# Minibinder variants against a Suppressor of fused-like protein

The target is a Suppressor of fused-like domain-containing protein from Eubacteriales.

Target sequence: MMVFEDFTKELVNRMETRLGKGYRIQVKDTLKNNSIVEHQLMLQKKGSSVAPAVYLQEQYELYMKQPDEERLNWIIENILASYEQQEKEMGEVSKLSHKLLHYEYVKDNILFKLINTEDNKELLMQVPHIPYLDLSIVFYVSISETEQGIMTALVRNQHMEVWNVTAYDLYEVARKNTPERMPARFCSMEEMIFGLEEDLGKNPTDEWEMDMLQIEREDSFPYLYILSNTLGINGAAAILYSETLKKCSEALKKDLFILPSSTHEVLLLPYEEKIEAEELACMIRNINREDVPREDWLSDHAYFYRREDNKVTAA

Starting binder: MTPFEALESGETLEELFEVIDKQFRRFIRLKARRQKLELQGVRPIRTTDNNFMRFPDGILWELPDNF

Folding the sequences together gives this model.
Amino acid sequence: MMVFEDFTKELVNRMETRLGKGYRIQVKDTLKNNSIVEHQLMLQKKGSSVAPAVYLQEQYELYMKQPDEERLNWIIENILASYEQQEKEMGEVSKLSHKLLHYEYVKDNILFKLINTEDNKELLMQVPHIPYLDLSIVFYVSISETEQGIMTALVRNQHMEVWNVTAYDLYEVARKNTPERMPARFCSMEEMIFGLEEDLGKNPTDEWEMDMLQIEREDSFPYLYILSNTLGINGAAAILYSETLKKCSEALKKDLFILPSSTHEVLLLPYEEKIEAEELACMIRNINREDVPREDWLSDHAYFYRREDNKVTAA
Amino acid sequence: MTPFEALESGETLEELFEVIDKQFRRFIRLKARRQKLELQGVRPIRTTDNNFMRFPDGILWELPDNF
């Protein structure tokens, strides 16, 4: 049984042996959302401008379930098999990497998302960003989009230098691209919950999940609405779309409280004078701490949308 | 119909917050379950900001420093 550092060294050594001198194998620490650090094993073919990476902590957790030679070999074979299986697709990404140096090829694929400013102080020193309330608008390039999800790369300060653009230039293209590529999705909480329950009911995997679905099925609650995008990835940014909140507010005939549930969506609650914003913030904070994965935290604060000025403010 | 129009039919503000909290948590927990099922059906795939769902090993693409 090896500790993480020894596992990492052993994995690197074995991968170097299996892949040979045509590859550069290295470990890199990558700063992710909300100051989470991921340890990555990078497998770079010499001469390539892009490299795939594997998350080491996940591989170590698999090793610790059976910390022996058989499991280590199984992990190595799985990484190599996955790399070979995806080589055709990686060939397309590798061909795209040369185009990624040219802004005119990438600018139609630049999208924006929202992250927490305070929780990302270090990351924000490395990436172009625009302040928005207690959040920051940041940018990413969409490399591939499938039913399974999206392949993206976060735009960093060095990319701005290569492309000779500013954060404002990025915002202007992302403001147009993001609503086109990731259209807003607005629906009631009831509709969203029904859809999730239907999906889970089609593929139950254990008894605990079925019990959870039944326990959580209660009376219909037509008070909450969800705003995201069609993929449900980075969809809290839909609050930035030029006409989206206006359309939501007009459909509901009320100004809106905006409750950040995660980076992937916000909740909308029709405004009522009796509702205290601080009680909503307390609820959001408790739910973040108890139920939301840290990598998805957006904010502990409620926001307010007012139809009269078409503007989001701190609530 | 607003939340308070429904409340005027016999509910209190406290009951409204309990309903909102329950709905909010139910939604979050169902989403987490769907994500867990996706991960169990393939080698571990992170659905965070920089994870690539199509590549089970969590492959990230980084632009080289020298481009």

All structures and binding outcomes here are computed predictions rather than measurements.

## The second helix and the loop before the strands

With proline in place of Asp21 and alanine in place of Ile28, the predicted verdict is strongly destabilizing for binding. In the starting binder, our baseline, Asp21 rests on target Met283, and Ile28 on target Asp291 and Val292. The variant cannot be placed reliably on the target. Proline probably disrupts the helix, though the two mutations are not separated.

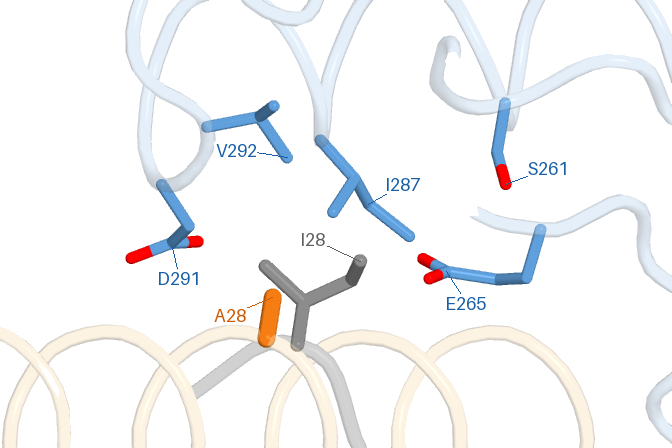
Alanine in place of Ile28, with the old side chain gray, the new one orange, and target residues including Asp291 and Val292 blue. The close-ups each come from a single predicted structure, whose polar contacts are dashed; some don't hold up in repeat predictions, and the text doesn't count them.

As for phenylalanine in place of Asn50 and isoleucine in place of Asn51, predicted binding is essentially unaffected. Position 50 only grazes the target either way, while Ile51 gains a contact with target Ile143. The pose shifts, however, and binder Trp61 loses target Val50, Ala51 and Met151, perhaps cancelling the gain. The baseline stays.

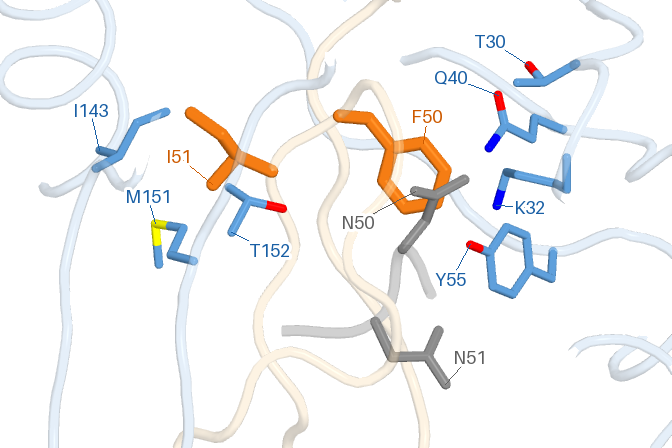
Phenylalanine and isoleucine in place of Asn50 and Asn51, with the old binder laid onto the new pose near target Ile143 and Thr152.

## The helical face

With glutamate in place of Phe4, the complex is predicted to form more readily. Phe4, in the first helix, lies against target Glu272, an unlikely partner for a nonpolar ring. Glu4 forms a salt bridge with target Lys254, which apparently outweighs the nearby negative charge of Glu272. Binder Leu13 also picks up target Lys274. This variant becomes the baseline.

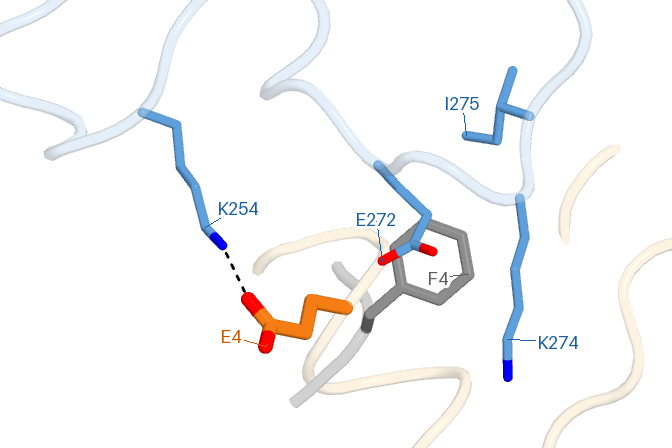
Glutamate in place of Phe4, near target Lys254 and Glu272.

Tyrosine in place of Phe24, with asparagine in place of Asp65, leaves modelled binding about unchanged. Tyr24 keeps the ring's contacts with target Leu259, Ser261, Leu267 and Ile287 and adds Met283 and Ile284, suggesting room to spare. In the binder's tail, Asn65 gives up a salt bridge to target Lys28 but reaches target Arg156 and His159. The effects may offset or both be small, and neither mutation is kept.

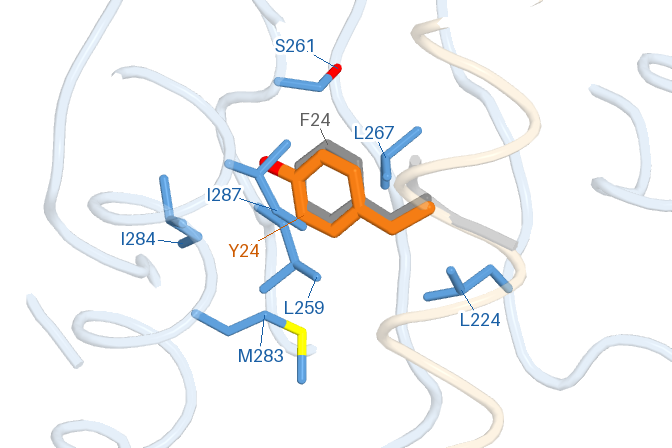
Tyrosine in place of Phe24, among target Leu259, Ser261, Met283 and Ile284.

For tyrosine in place of Leu13 and threonine in place of Pro44, the computed verdict is destabilizing for binding. Leu13 touches target Lys274; Tyr13 adds target Ile275 and Glu279, with hydrogen bonds to Glu279 and the Glu276 backbone. Position 44 is marginal to the interface either way. These contacts do not explain the decline, although binder Lys31 loses its packing against target Glu265, and removing proline may loosen the loop. Both mutations are dropped.

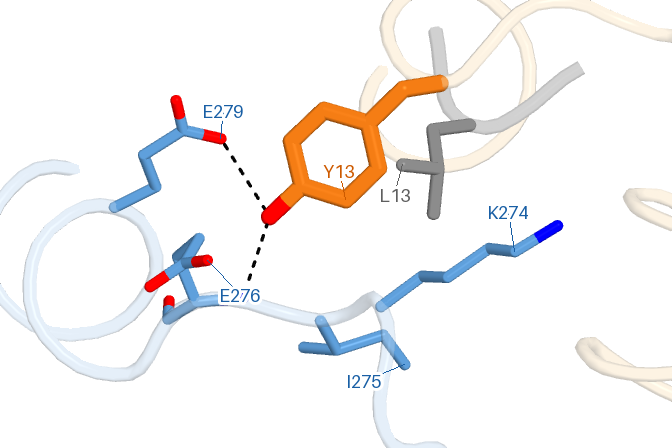
Tyrosine in place of Leu13, beside target Lys274, Ile275, Glu276 and Glu279.

## The second strand

When it comes to arginine in place of Glu62, predicted binding is much the same. A salt bridge with target Lys28 gives way to neighboring positive charges. Yet Arg62 keeps the hydrogen bond to target Gln40 and the backbone pairing with target Ala51, and adds a hydrogen bond to target Thr30, which may compensate. The baseline retains glutamate.

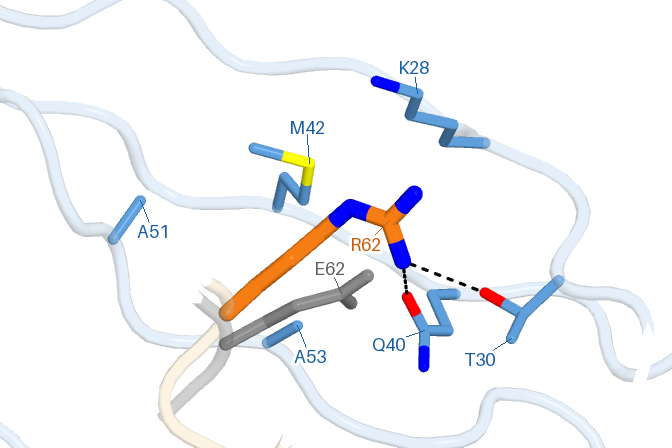
Arginine in place of Glu62, near target Lys28, Thr30, Gln40 and Ala51.

## Along the second helix

With valine in place of Ile20, the complex is expected to form about as readily. The shorter side chain holds on to target Leu224 and Met283 but no longer reaches Tyr223 or Leu269. This hydrophobic patch seems to tolerate a small trim, but the baseline stands.

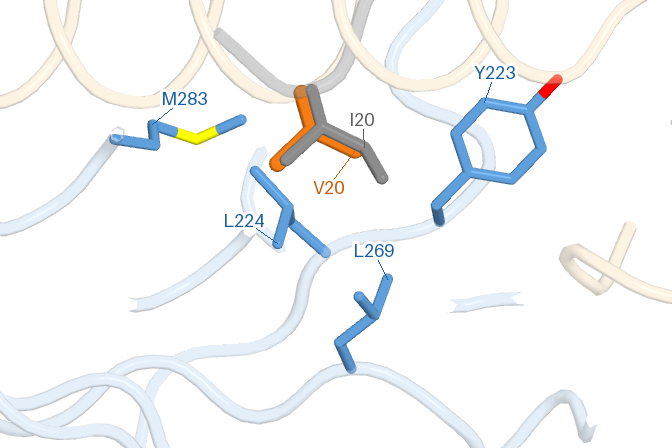
Valine in place of Ile20, with target Tyr223, Leu224, Leu269 and Met283.

Lysine in place of Arg33 leaves predicted binding roughly unchanged. Arg33 touches target Leu200, hydrogen-bonds to Thr205 and forms salt bridges with Asp206 and Glu209, whereas Lys33 finds no lasting partner. Those interactions may be worth little, as is common where water competes for charged groups. The mutation is not carried forward.

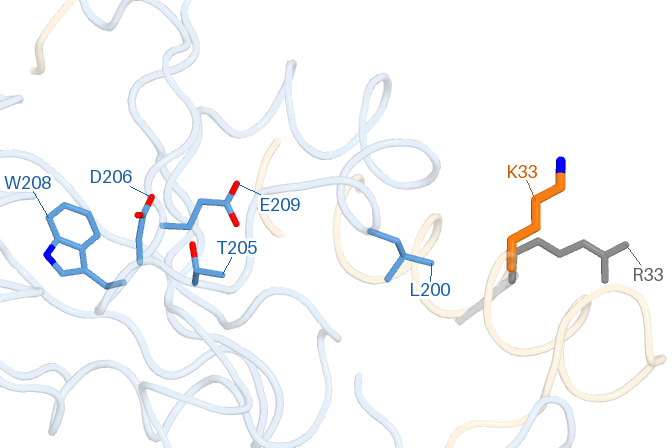
Lysine in place of Arg33, with target Leu200, Asp206 and Glu209.

Valine in place of Leu30 gets a computed verdict of neutral for binding. Leu30 spans target Ile193, Leu196, Glu197 and Leu200, while Val30 reaches only Leu196. The contacts do not explain why that loss costs so little. Leucine stays in the baseline.

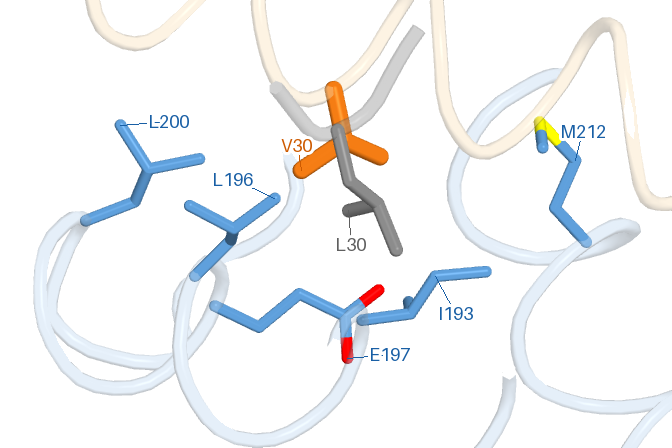
Valine in place of Leu30, with target Ile193, Leu196 and Leu200.

In the case of lysine in place of Ile28, modelled binding is largely unaffected. Ile28 sits against target Asp291 and Val292. The lysine keeps Val292, hydrogen-bonds to target Ser261 and pairs with target Glu265, while binder Lys31 loses its hydrogen bond to target Ser262. This looks like an even trade at a partly polar site, and the baseline holds.

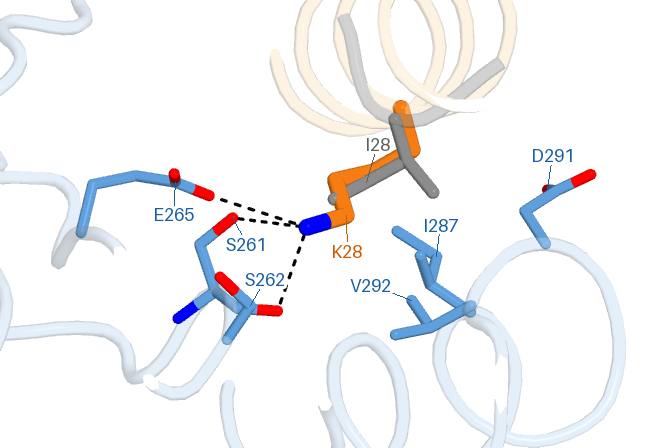
Lysine in place of Ile28, near target Ser261, Glu265 and Val292.

## Helices, strands and tail

With lysine in place of both Leu7 and Met53, the complex is predicted to form less readily. Leu7 leans on target Glu272 and Lys274, and Met53 on target Met151, but neither lysine makes a steady contact. Binder Pro3 also loses target Leu269 and Pro270, and binder Ala6 loses target Tyr223. Charge probably serves poorly at one or both packing sites, and the variant is set aside.

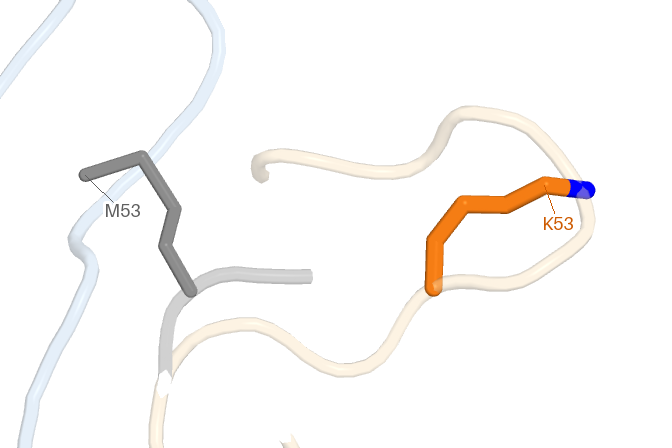
Lysine in place of Met53, with the old binder laid onto the new pose and no target residue close enough to draw.

Aspartate in place of Arg25, with isoleucine in place of Phe67, greatly weakens predicted binding. Arg25 lies on target Ile287 and forms salt bridges with Glu290 and Asp291, while binder Phe67 meets target Leu100 and Ala153. No dependable bound structure emerges for the variant. Repulsion between aspartate and that acidic pair is a plausible cause, but losing the tail's ring may contribute. Neither mutation is kept.

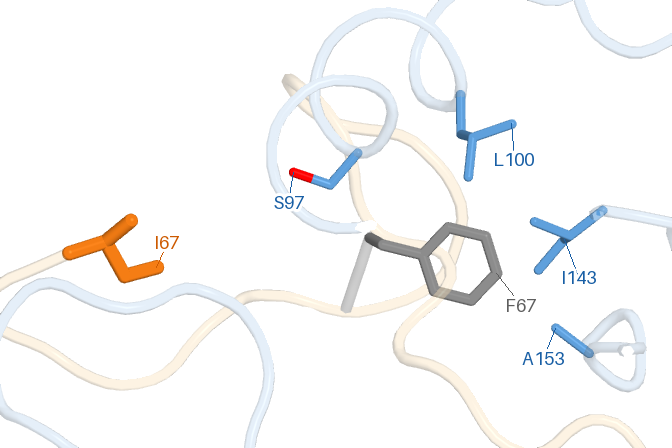
Isoleucine in place of Phe67, with the variant laid onto the earlier pose near target Leu100 and Ala153.

For alanine in place of Phe52 and arginine in place of Glu62, the predicted verdict is stabilizing for binding. Position 52 only brushes the target before and after. Arg62 loses the salt bridge to target Lys28 but keeps hydrogen bonds with target Gln40 and Ala51, and binder Ile59 trades target Ile79 for Pro52 and Tyr83. Since Arg62 alone is neutral on this baseline, the gain seems to need Ala52, perhaps because removing the ring lets the strands settle differently. Both mutations enter the baseline.

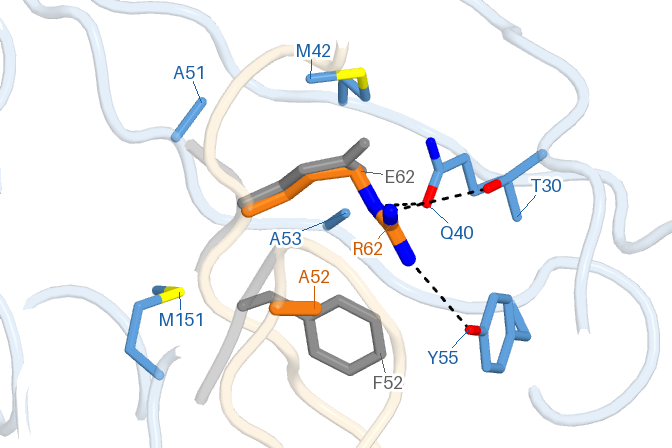
Alanine in place of Phe52 and arginine in place of Glu62, with target Gln40, Ala51, Tyr55 and Met151.

## The middle of the second helix

As for isoleucine in place of Arg26 and glycine in place of Phe27, predicted binding suffers. Arg26 touches target Ile193 and pairs with Glu197, and Phe27 nestles among target Met189, Met192, Leu196, Ile226, Glu265 and Leu267. Their replacements hardly reach the target. The emptied hydrophobic pocket, the lost salt bridge and glycine's poor helix propensity could all contribute. The baseline is unchanged.

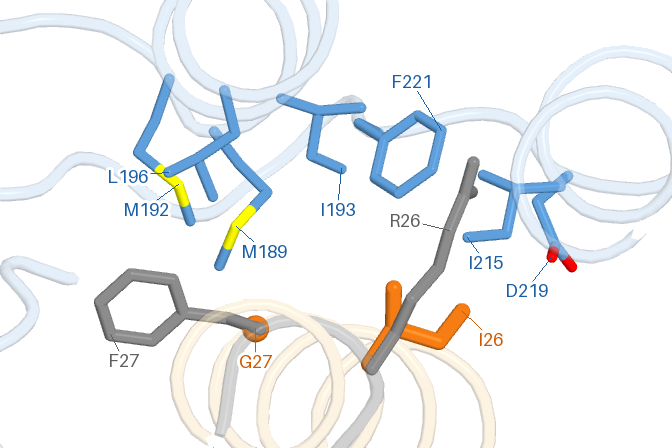
Isoleucine and glycine in place of Arg26 and Phe27, near target Met189, Met192, Ile193 and Leu196.

With methionine in place of Glu11 and tryptophan in place of Phe24, the complex is expected to form more readily. Met11 gives up a hydrogen bond to target Tyr223 and only skims it. Trp24 keeps the phenylalanine's partners, adds target Met283 and Ile284, and hydrogen-bonds to target Ser261. Tyrosine reaches the same residues in a neutral variant, so any advantage of tryptophan may lie in its broader ring or that hydrogen bond. Neither mutation is tested alone, and both are carried forward.

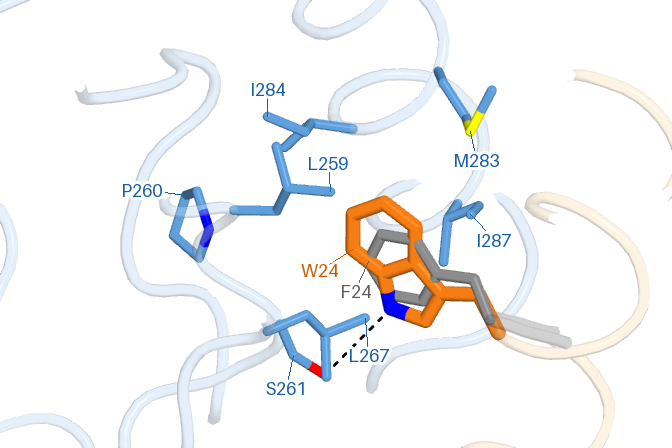
Tryptophan in place of Phe24, among target Leu259, Ser261, Leu267, Met283, Ile284 and Ile287.

## The whole interface

The best design carries Glu4, Met11, Trp24, Ala52 and Arg62, and its predicted binding is far better than that of the start.

Final binder: MTPEEALESGMTLEELFEVIDKQWRRFIRLKARRQKLELQGVRPIRTTDNNAMRFPDGILWRLPDNF

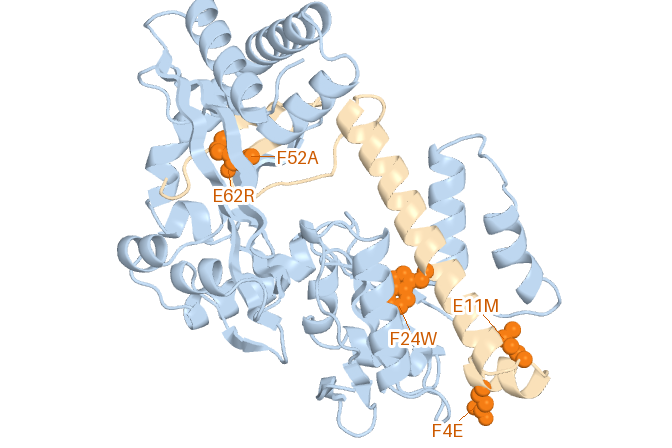
The final complex, with the target pale blue, the binder pale orange and side chains that differ from the start as orange spheres.

The predictions favor a second helix that presents large aromatics to the target's hydrophobic pockets: tryptophan at binder position 24, beside target Ser261, and phenylalanine at 27. Alongside them, binder Arg25 faces target Glu290 and Asp291, and binder Arg26 faces target Glu197. In the first helix, glutamate at position 4, opposite target Lys254, is the only predicted gain traced to a single mutation. On the strands, the favored design combines a small residue at 52 with Arg62, while Trp61 lies against target Pro52 and Met90.

Binder positions 20 and 30 tolerate valine, and 28 and 33 tolerate lysine, without predicted benefit. The evidence on what to avoid comes from paired mutations, but it argues against proline or glycine within the second helix, an acid at 25, lysines at the packing positions 7 and 53, and Tyr13 together with Thr44.